Shaping a nanobody against YodB

How can a binder cover a surface where greasy side chains lie among charged and polar ones? Burying hydrocarbon is generally favorable, but a polar group stripped of water needs a new partner. This site on the HTH-type transcriptional regulator YodB from Comamonadaceae presents both kinds of chemistry, on helices and a short loop.

Target sequence: MDRTAENPAAPAGIDTPVPKHASECPVEEWLAFLGHRWNALILWHLQTGPKRHGELVGCLAGITPKVLTERLDGLEQRGLVSRELLASFPRGVLYTLSARGRSLVLVLDQLEVWAKTGVAHERTN

Starting nanobody (VHH): QLQLVESGGGLVQAGGSMRLSCAASRNIRNYEVGWHRQAPGKQRELVAKIALITIVYADSVKGRFTISRDNTKNTVYLQMNSLKVEDTAVYYCAALDVEELEWYWGQGTQVTVSS

Folding the sequences together gives this model.
Amino acid sequence: MDRTAENPAAPAGIDTPVPKHASECPVEEWLAFLGHRWNALILWHLQTGPKRHGELVGCLAGITPKVLTERLDGLEQRGLVSRELLASFPRGVLYTLSARGRSLVLVLDQLEVWAKTGVAHERTN
Amino acid sequence: QLQLVESGGGLVQAGGSMRLSCAASRNIRNYEVGWHRQAPGKQRELVAKIALITIVYADSVKGRFTISRDNTKNTVYLQMNSLKVEDTAVYYCAALDVEELEWYWGQGTQVTVSS
Repeated sequence: MDRTAENPAAPAGIDTPVPKHASECPVEEWLAFLGHRWNALILWHLQTGPKRHGELVGCLAGITPKVLTERLDGLEQRGLVSRELLASFPRGVLYTLSARGRSLVLVLDQLEVWAKTGVAHERTN
Repeated sequence: QLQLVESGGGLVQAGGSMRLSCAASRNIRNYEVGWHRQAPGKQRELVAKIALITIVYADSVKGRFTISRDNTKNTVYLQMNSLKVEDTAVYYCAALDVEELEWYWGQGTQVTVSS
């Protein structure tokens, strides 16, 4: 008689506070993508202006041109980076943040501040 | 709510100098502060910012522009030297509250550089 206090199943629908599956969480997908080396740093460096491929290689110590190309392709496919083909000599491609890419940099600034202040808070005196 | 008001914009000849000011309605010591600009037909872009551990400048303004702040006056500055026609834009003050993690923006001030 006294053991009837069973927890009911969580209500379906609106009151579920978090996704139960990874496929239901767009933030998890974005964190997995941005967690690949270089993606956030490429976005960070593009906030200062358009850059050629070689300039980005120069900004990112240790990146290879092949890896940079793969990262830029992924960033463009996700609508974060745009290419501009230069019609005048010397010909080439400029990589530029899209409007969505610029908005994401503002979010990354918020995340960076959050991460750094959290570490400072945990330091001992 | 933090309010940001830009001033100091106007018309200047190429090669000239101009100083923008951004007055904040409260203490900004715990804010990352910056300047962005938007030229006609272009997207808003970073000009300069004072981040937590570094100062960042757009490539196109390095060596010509200097961001600073005076926390005692709650004011952010942008000193612009050797101005070019391509610097013509509306300039916006921006601040990121490091505790609330919210962005605040000013209304903008027009800078016009004539040749």

Structures and outcomes alike are computed, not measured, so every verdict on binding is a prediction. Numbering is sequential along each chain and follows no antibody scheme.

The starting nanobody meets the target through all three CDR loops and part of its framework. Each variant makes one replacement in the incumbent, the best binder so far, and is compared with it. Only a replacement that ranks better is carried forward.

In CDR3, Leu96 rests against the target's Asp109 and Gln110. What happens with phenylalanine in place of Leu96?

Result: The variant ranks far worse, and no reliable binding arrangement emerges. The rigid ring is probably too large for the space leucine fills.

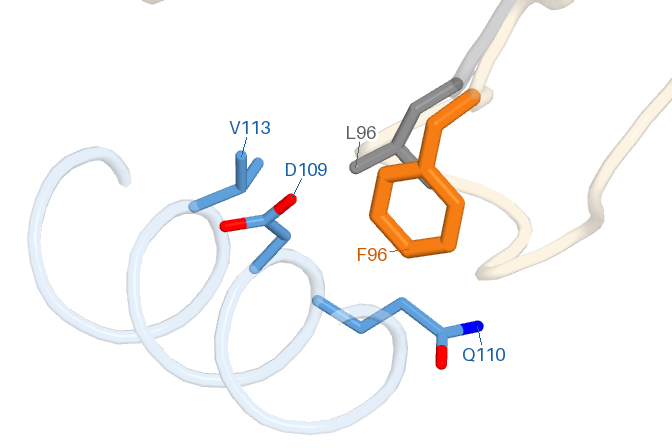
Phenylalanine (orange) in place of Leu96 (gray), overlaid on the earlier pose, with target Asp109, Gln110 and Val113 in blue. These views use one predicted model apiece and draw its polar contacts as dashes; some don't hold up in repeat predictions, and the text doesn't count them.

Trp103, also in CDR3, lies against target Leu106, Asp109 and Gln110 and hydrogen-bonds to the Leu106 backbone. How does glutamate in place of Trp103 fare?

Result: It is predicted to destabilize the complex severely, leaving the binder's placement uncertain. Glutamate lacks both the broad indole surface and its NH donor, and may be repelled by Asp109.

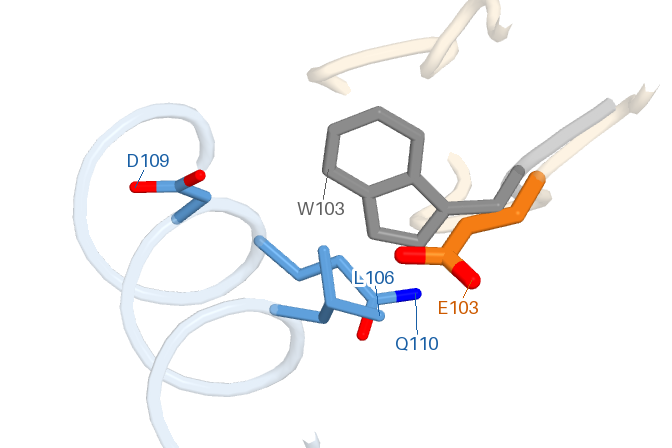
Glutamate in place of Trp103, overlaid on the earlier pose, with target Leu106, Asp109 and Gln110.

Ala58 of CDR2 only grazes target Thr48. What does histidine in place of Ala58 do?

Result: The ranking is essentially unchanged, so alanine stays. Histidine settles against target Thr48 and Gly49, but this added contact with the start of the loop apparently brings little net benefit.

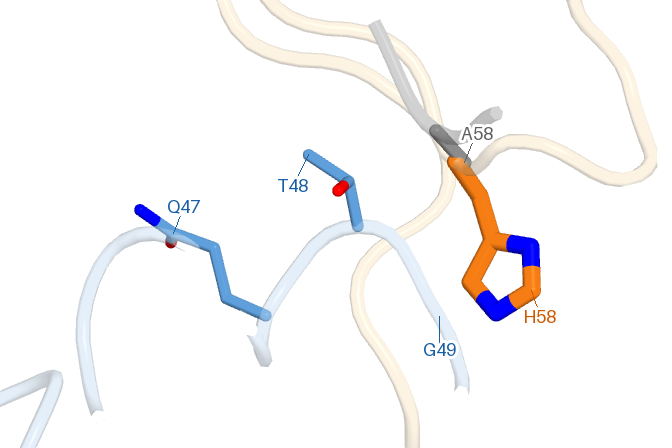
Histidine in place of Ala58, with target Gln47, Thr48 and Gly49.

Binder Trp103 both covers target Leu106 and bonds to its backbone. What about leucine in place of Trp103?

Result: Predicted binding is greatly impaired, with no dependable pose. Hydrophobic character alone seems insufficient, since leucine covers less surface and its side chain cannot donate a hydrogen bond.

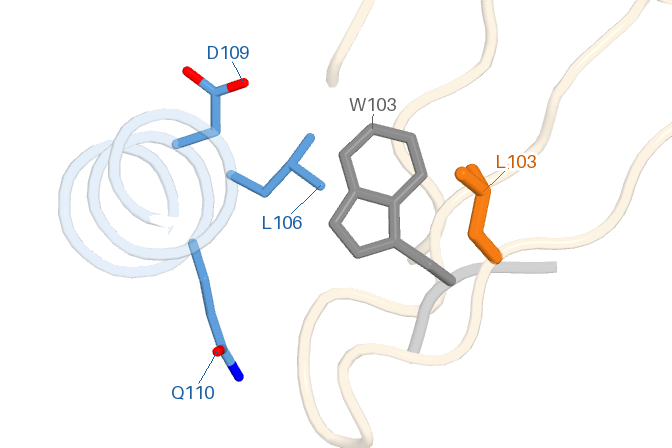
Leucine in place of Trp103, with target Leu106, Asp109 and Gln110.

Ile53 in CDR2 makes glancing contact with target Lys116. How does phenylalanine in place of Ile53 compare?

Result: The two rank about equally, and the incumbent stands. The ring now lies against Lys116, which suggests that reaching this lysine from here is worth little.

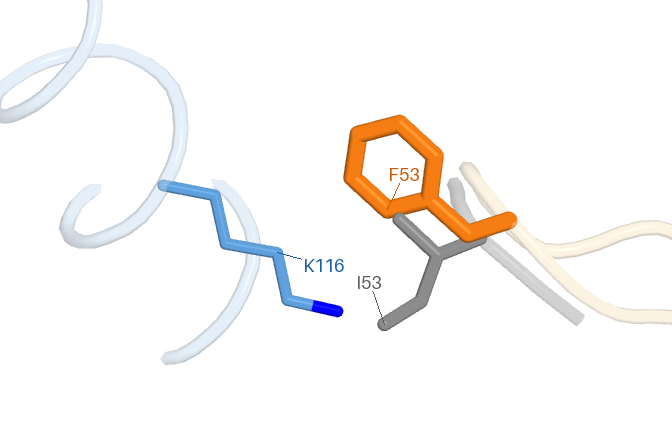
Phenylalanine in place of Ile53, with target Lys116.

Lys49 in CDR2 forms a hydrogen bond with target Gln47 and a salt bridge with target Asp109. What follows from phenylalanine in place of Lys49?

Result: The complex is predicted to be strongly destabilized, and its geometry becomes uncertain. A phenyl ring can make neither interaction and probably leaves both polar target groups without a partner.

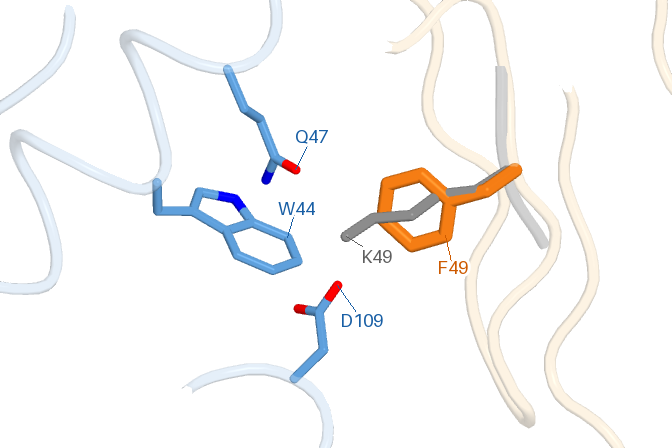
Phenylalanine in place of Lys49, overlaid on the earlier pose, with target Trp44, Gln47 and Asp109.

Glu102 of CDR3 just brushes target Gln110. What is the effect of aspartate in place of Glu102?

Result: Predicted binding holds steady, and glutamate is retained. Aspartate keeps the charge and the same faint contact, so one methylene of reach seems unimportant here.

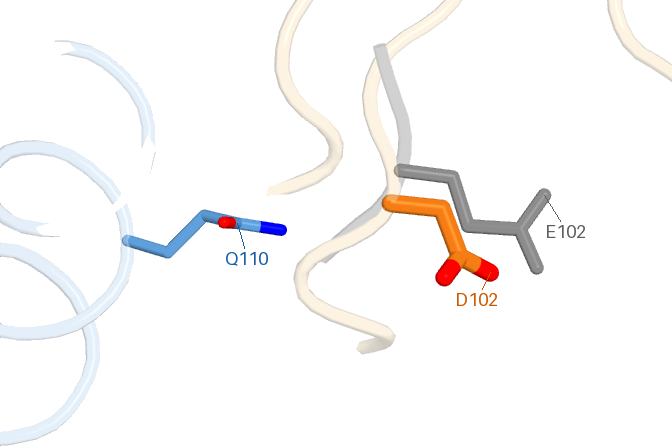
Aspartate in place of Glu102, with target Gln110.

Val56 in CDR2 lightly touches target Trp44 and Thr48. How does phenylalanine in place of Val56 rank?

Result: It ranks far worse, without a trustworthy pose. Light contact need not mean spare room, and the ring may collide with the target helix.

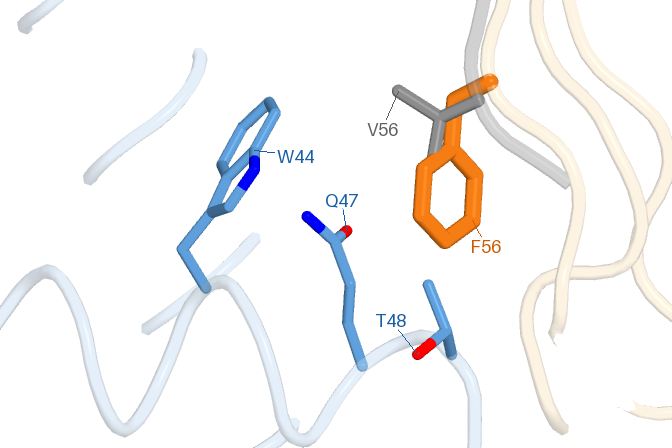
Phenylalanine in place of Val56, overlaid on the earlier pose, with target Trp44, Gln47 and Thr48.

Val98 of CDR3 sits against target Val113. What comes of leucine in place of Val98?

Result: The replacement is predicted to impair binding sharply, and no clear arrangement remains. Although both residues are hydrophobic, leucine is longer and branches farther from the backbone, which may spoil a close fit or alter the loop.

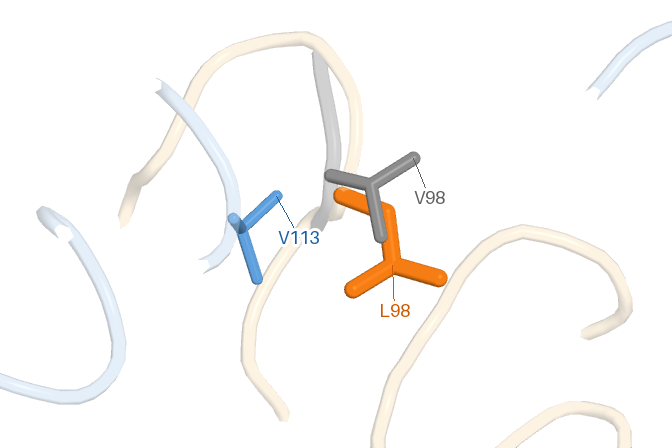
Leucine in place of Val98, with target Val113.

Binder Lys49 links target Gln47 and Asp109. What happens with leucine in place of Lys49?

Result: This variant ranks much worse and cannot be placed reliably. Leucine resembles lysine's hydrocarbon stem, so the missing ammonium tip is the likely cause.

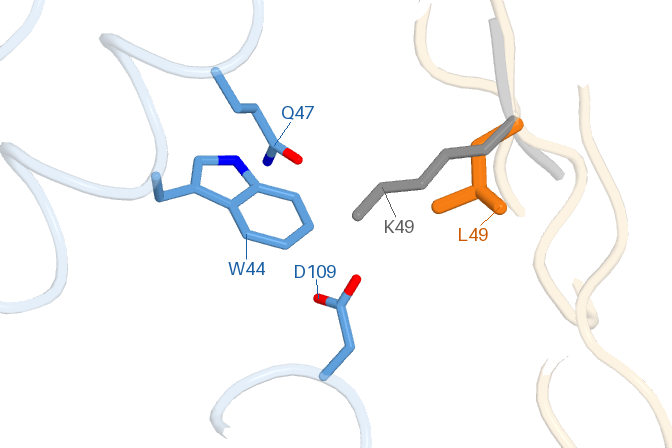
Leucine in place of Lys49, overlaid on the earlier pose, with target Trp44, Gln47 and Asp109.

The binder's Trp103 spans target Leu106, Asp109 and Gln110. How does methionine in place of Trp103 perform?

Result: A large destabilization is predicted, with the pose unresolved. Methionine is long and adaptable, but presumably cannot stand in for a flat ring bearing a hydrogen-bond donor.

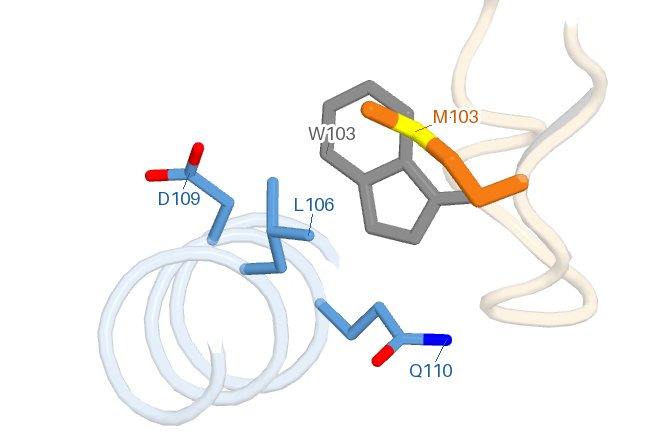
Methionine in place of Trp103, overlaid on the earlier pose, with target Leu106, Asp109 and Gln110.

Leu101 in CDR3 nestles against target Val113 and Trp114 and makes a backbone hydrogen bond to target Gln110. What does lysine in place of Leu101 do?

Result: The variant ranks worse, and its contacts are uncertain. Lysine could in principle keep the backbone bond, so the cost more likely comes from bringing a charge onto a hydrophobic patch.

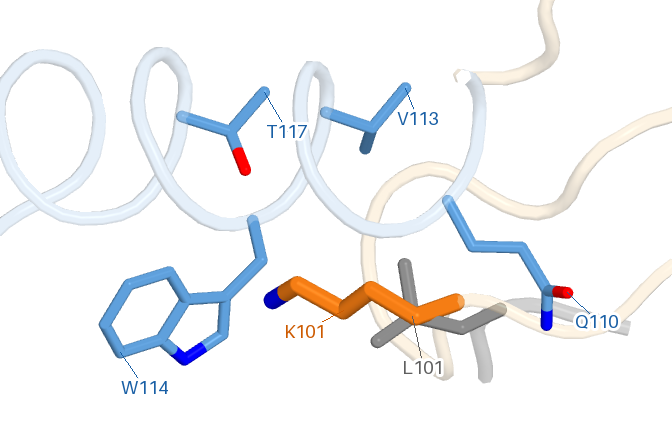
Lysine in place of Leu101, with target Gln110, Val113, Trp114 and Thr117.

Consider again binder Trp103, with its broad packing and its bond to the target Leu106 backbone. What about isoleucine in place of Trp103?

Result: Binding is predicted to suffer heavily, and no convincing pose appears. Glutamate, leucine, methionine and isoleucine all point to a need for the indole, though none separates the value of its shape from that of its hydrogen bond.

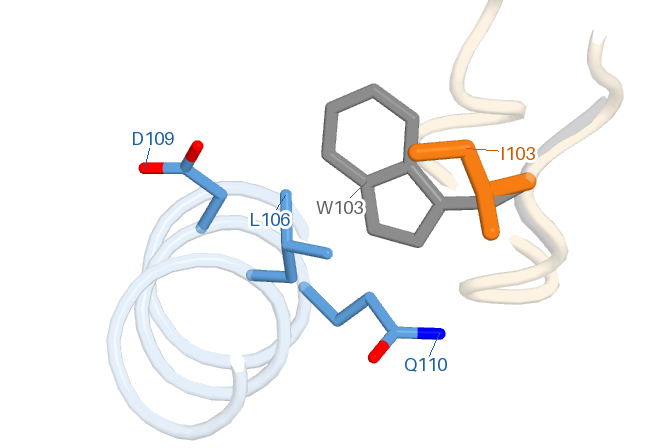
Isoleucine in place of Trp103, overlaid on the earlier pose, with target Leu106, Asp109 and Gln110.

Glu32 of CDR1 leans on target Val113. How does leucine in place of Glu32 fare?

Result: It is predicted to stabilize the complex, and this variant becomes the incumbent. Leu32 lies against target Asp109. The gain plausibly comes from removing a negative charge near that aspartate and supplying a side chain that is easier to bury.

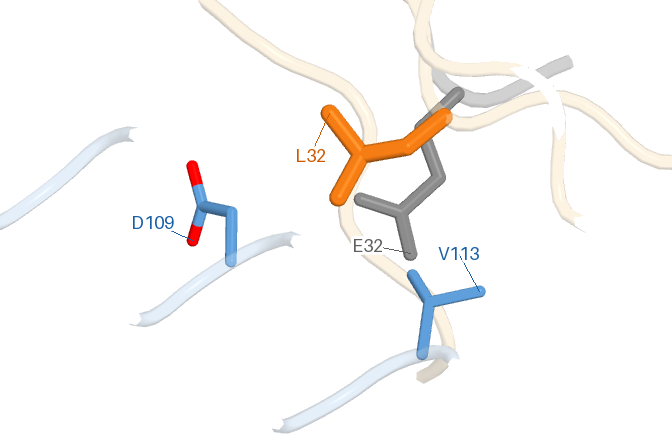
Leucine in place of Glu32, with target Asp109 and Val113.

With Leu32 present, binder Val56 rests more fully on target Trp44. What does phenylalanine in place of Val56 do in this setting?

Result: It again ranks far worse, with no settled orientation. The CDR1 replacement apparently creates no room for a ring here.

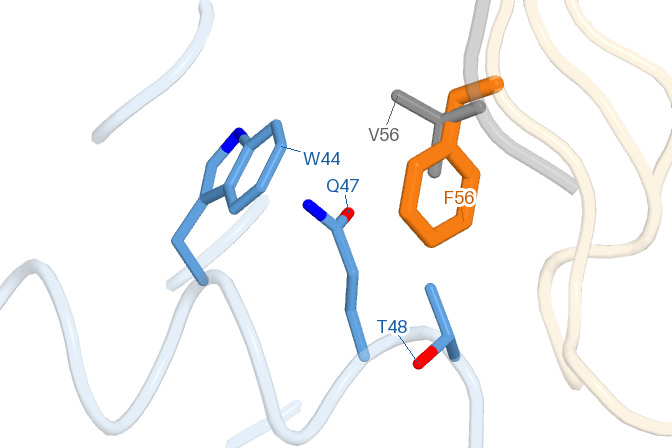
Phenylalanine in place of Val56, overlaid on the earlier pose, with target Trp44, Gln47 and Thr48.

The incumbent's Lys49 still bonds to target Gln47 and pairs with Asp109. How does arginine in place of Lys49 compare?

Result: Arginine is predicted to impair binding severely, and the pose is unreliable. Positive charge alone appears insufficient, perhaps because the larger, flat guanidinium group cannot fit where lysine's compact tip reaches both partners.

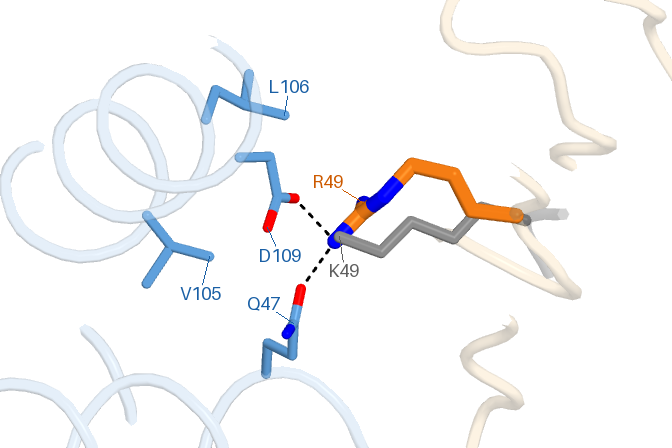
Arginine in place of Lys49, with target Gln47, Val105, Leu106 and Asp109.

Binder Ile53 still only skims target Lys116. What follows from glycine in place of Ile53?

Result: The variant ranks better and takes over as incumbent, carrying Leu32 and Gly53. Glycine makes no consistent contact with the target, so contacts do not explain the gain. Its backbone freedom may let CDR2 turn more comfortably.

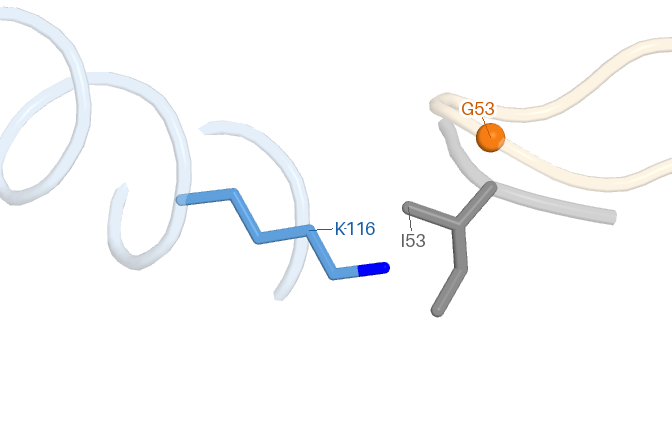
Glycine in place of Ile53, with target Lys116.

Target Gln47 and Asp109 remain the partners of binder Lys49. What is the effect of tyrosine in place of Lys49?

Result: The prediction is a much less stable complex of uncertain geometry. Tyrosine can hydrogen-bond but is bulky and uncharged. Taken with phenylalanine, leucine and arginine, it suggests that both charge and shape matter here.

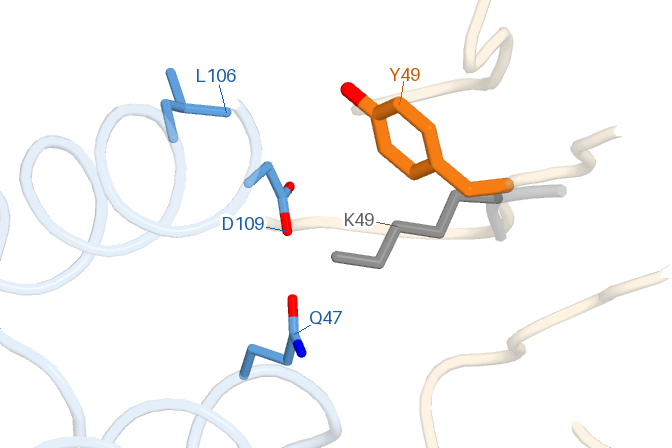
Tyrosine in place of Lys49, overlaid on the earlier pose, with target Gln47, Leu106 and Asp109.

Ala51 in CDR2 has no persistent contact with the target. What happens with tyrosine in place of Ala51?

Result: The replacement is predicted to improve binding and is kept. Tyr51 lies across target Glu112, Val113 and Lys116. Binder Leu52 gives up its contacts with Val113 and Lys116, while binder Leu32 gains one with Val113. The ring probably covers this stretch of helix better than Leu52 does.

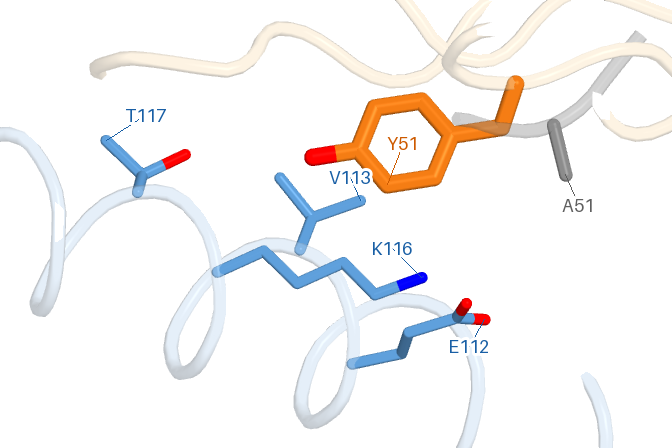
Tyrosine in place of Ala51, with target Glu112, Val113, Lys116 and Thr117.

The best design overall combines leucine in place of Glu32, glycine in place of Ile53 and tyrosine in place of Ala51. It ranks far better than the start, and its interface is predicted with confidence.

Final sequence: QLQLVESGGGLVQAGGSMRLSCAASRNIRNYLVGWHRQAPGKQRELVAKIYLGTIVYADSVKGRFTISRDNTKNTVYLQMNSLKVEDTAVYYCAALDVEELEWYWGQGTQVTVSS

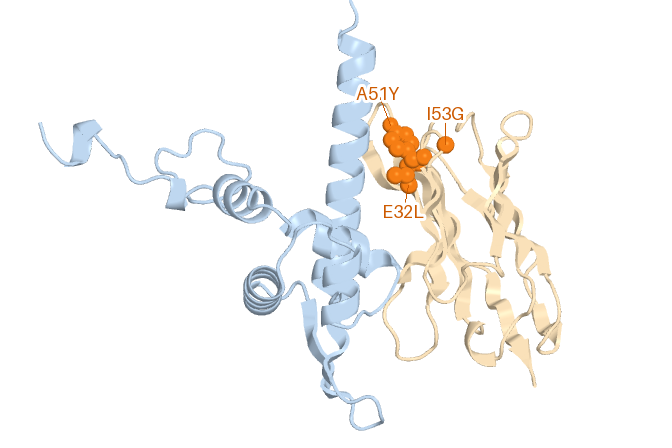
The whole final complex, with the target pale blue, the binder pale orange and side chains that differ from the start as orange spheres.

What does this target want from a binder? The predictions favor two closely specified anchors: Lys49, joining target Gln47 and Asp109, and Trp103, covering target Leu106, Asp109 and Gln110 while bonding to the Leu106 backbone. Around them they favor aliphatic side chains of matched size, with binder Leu32, Leu96, Val98 and Leu101 lining the target helix from Asp109 to Trp114. In CDR2, they prefer tyrosine at position 51, glycine at 53 and the compact valine at 56.

The framework completes the modelled interface. Binder Asp59 hydrogen-bonds to target Thr48 and forms a salt bridge with target Lys51, while binder Gln43, Leu46 and Trp105 touch target Ala99, Gln47 and Leu106, respectively. No variant tests how much these contribute.

The predictions argue against replacing either anchor, enlarging binder positions 56, 96 or 98, or placing glutamate at 32 or lysine at 101. Extra contact from positions 53 and 58 earns little, and among the replacements tried, added bulk is favored only at 51.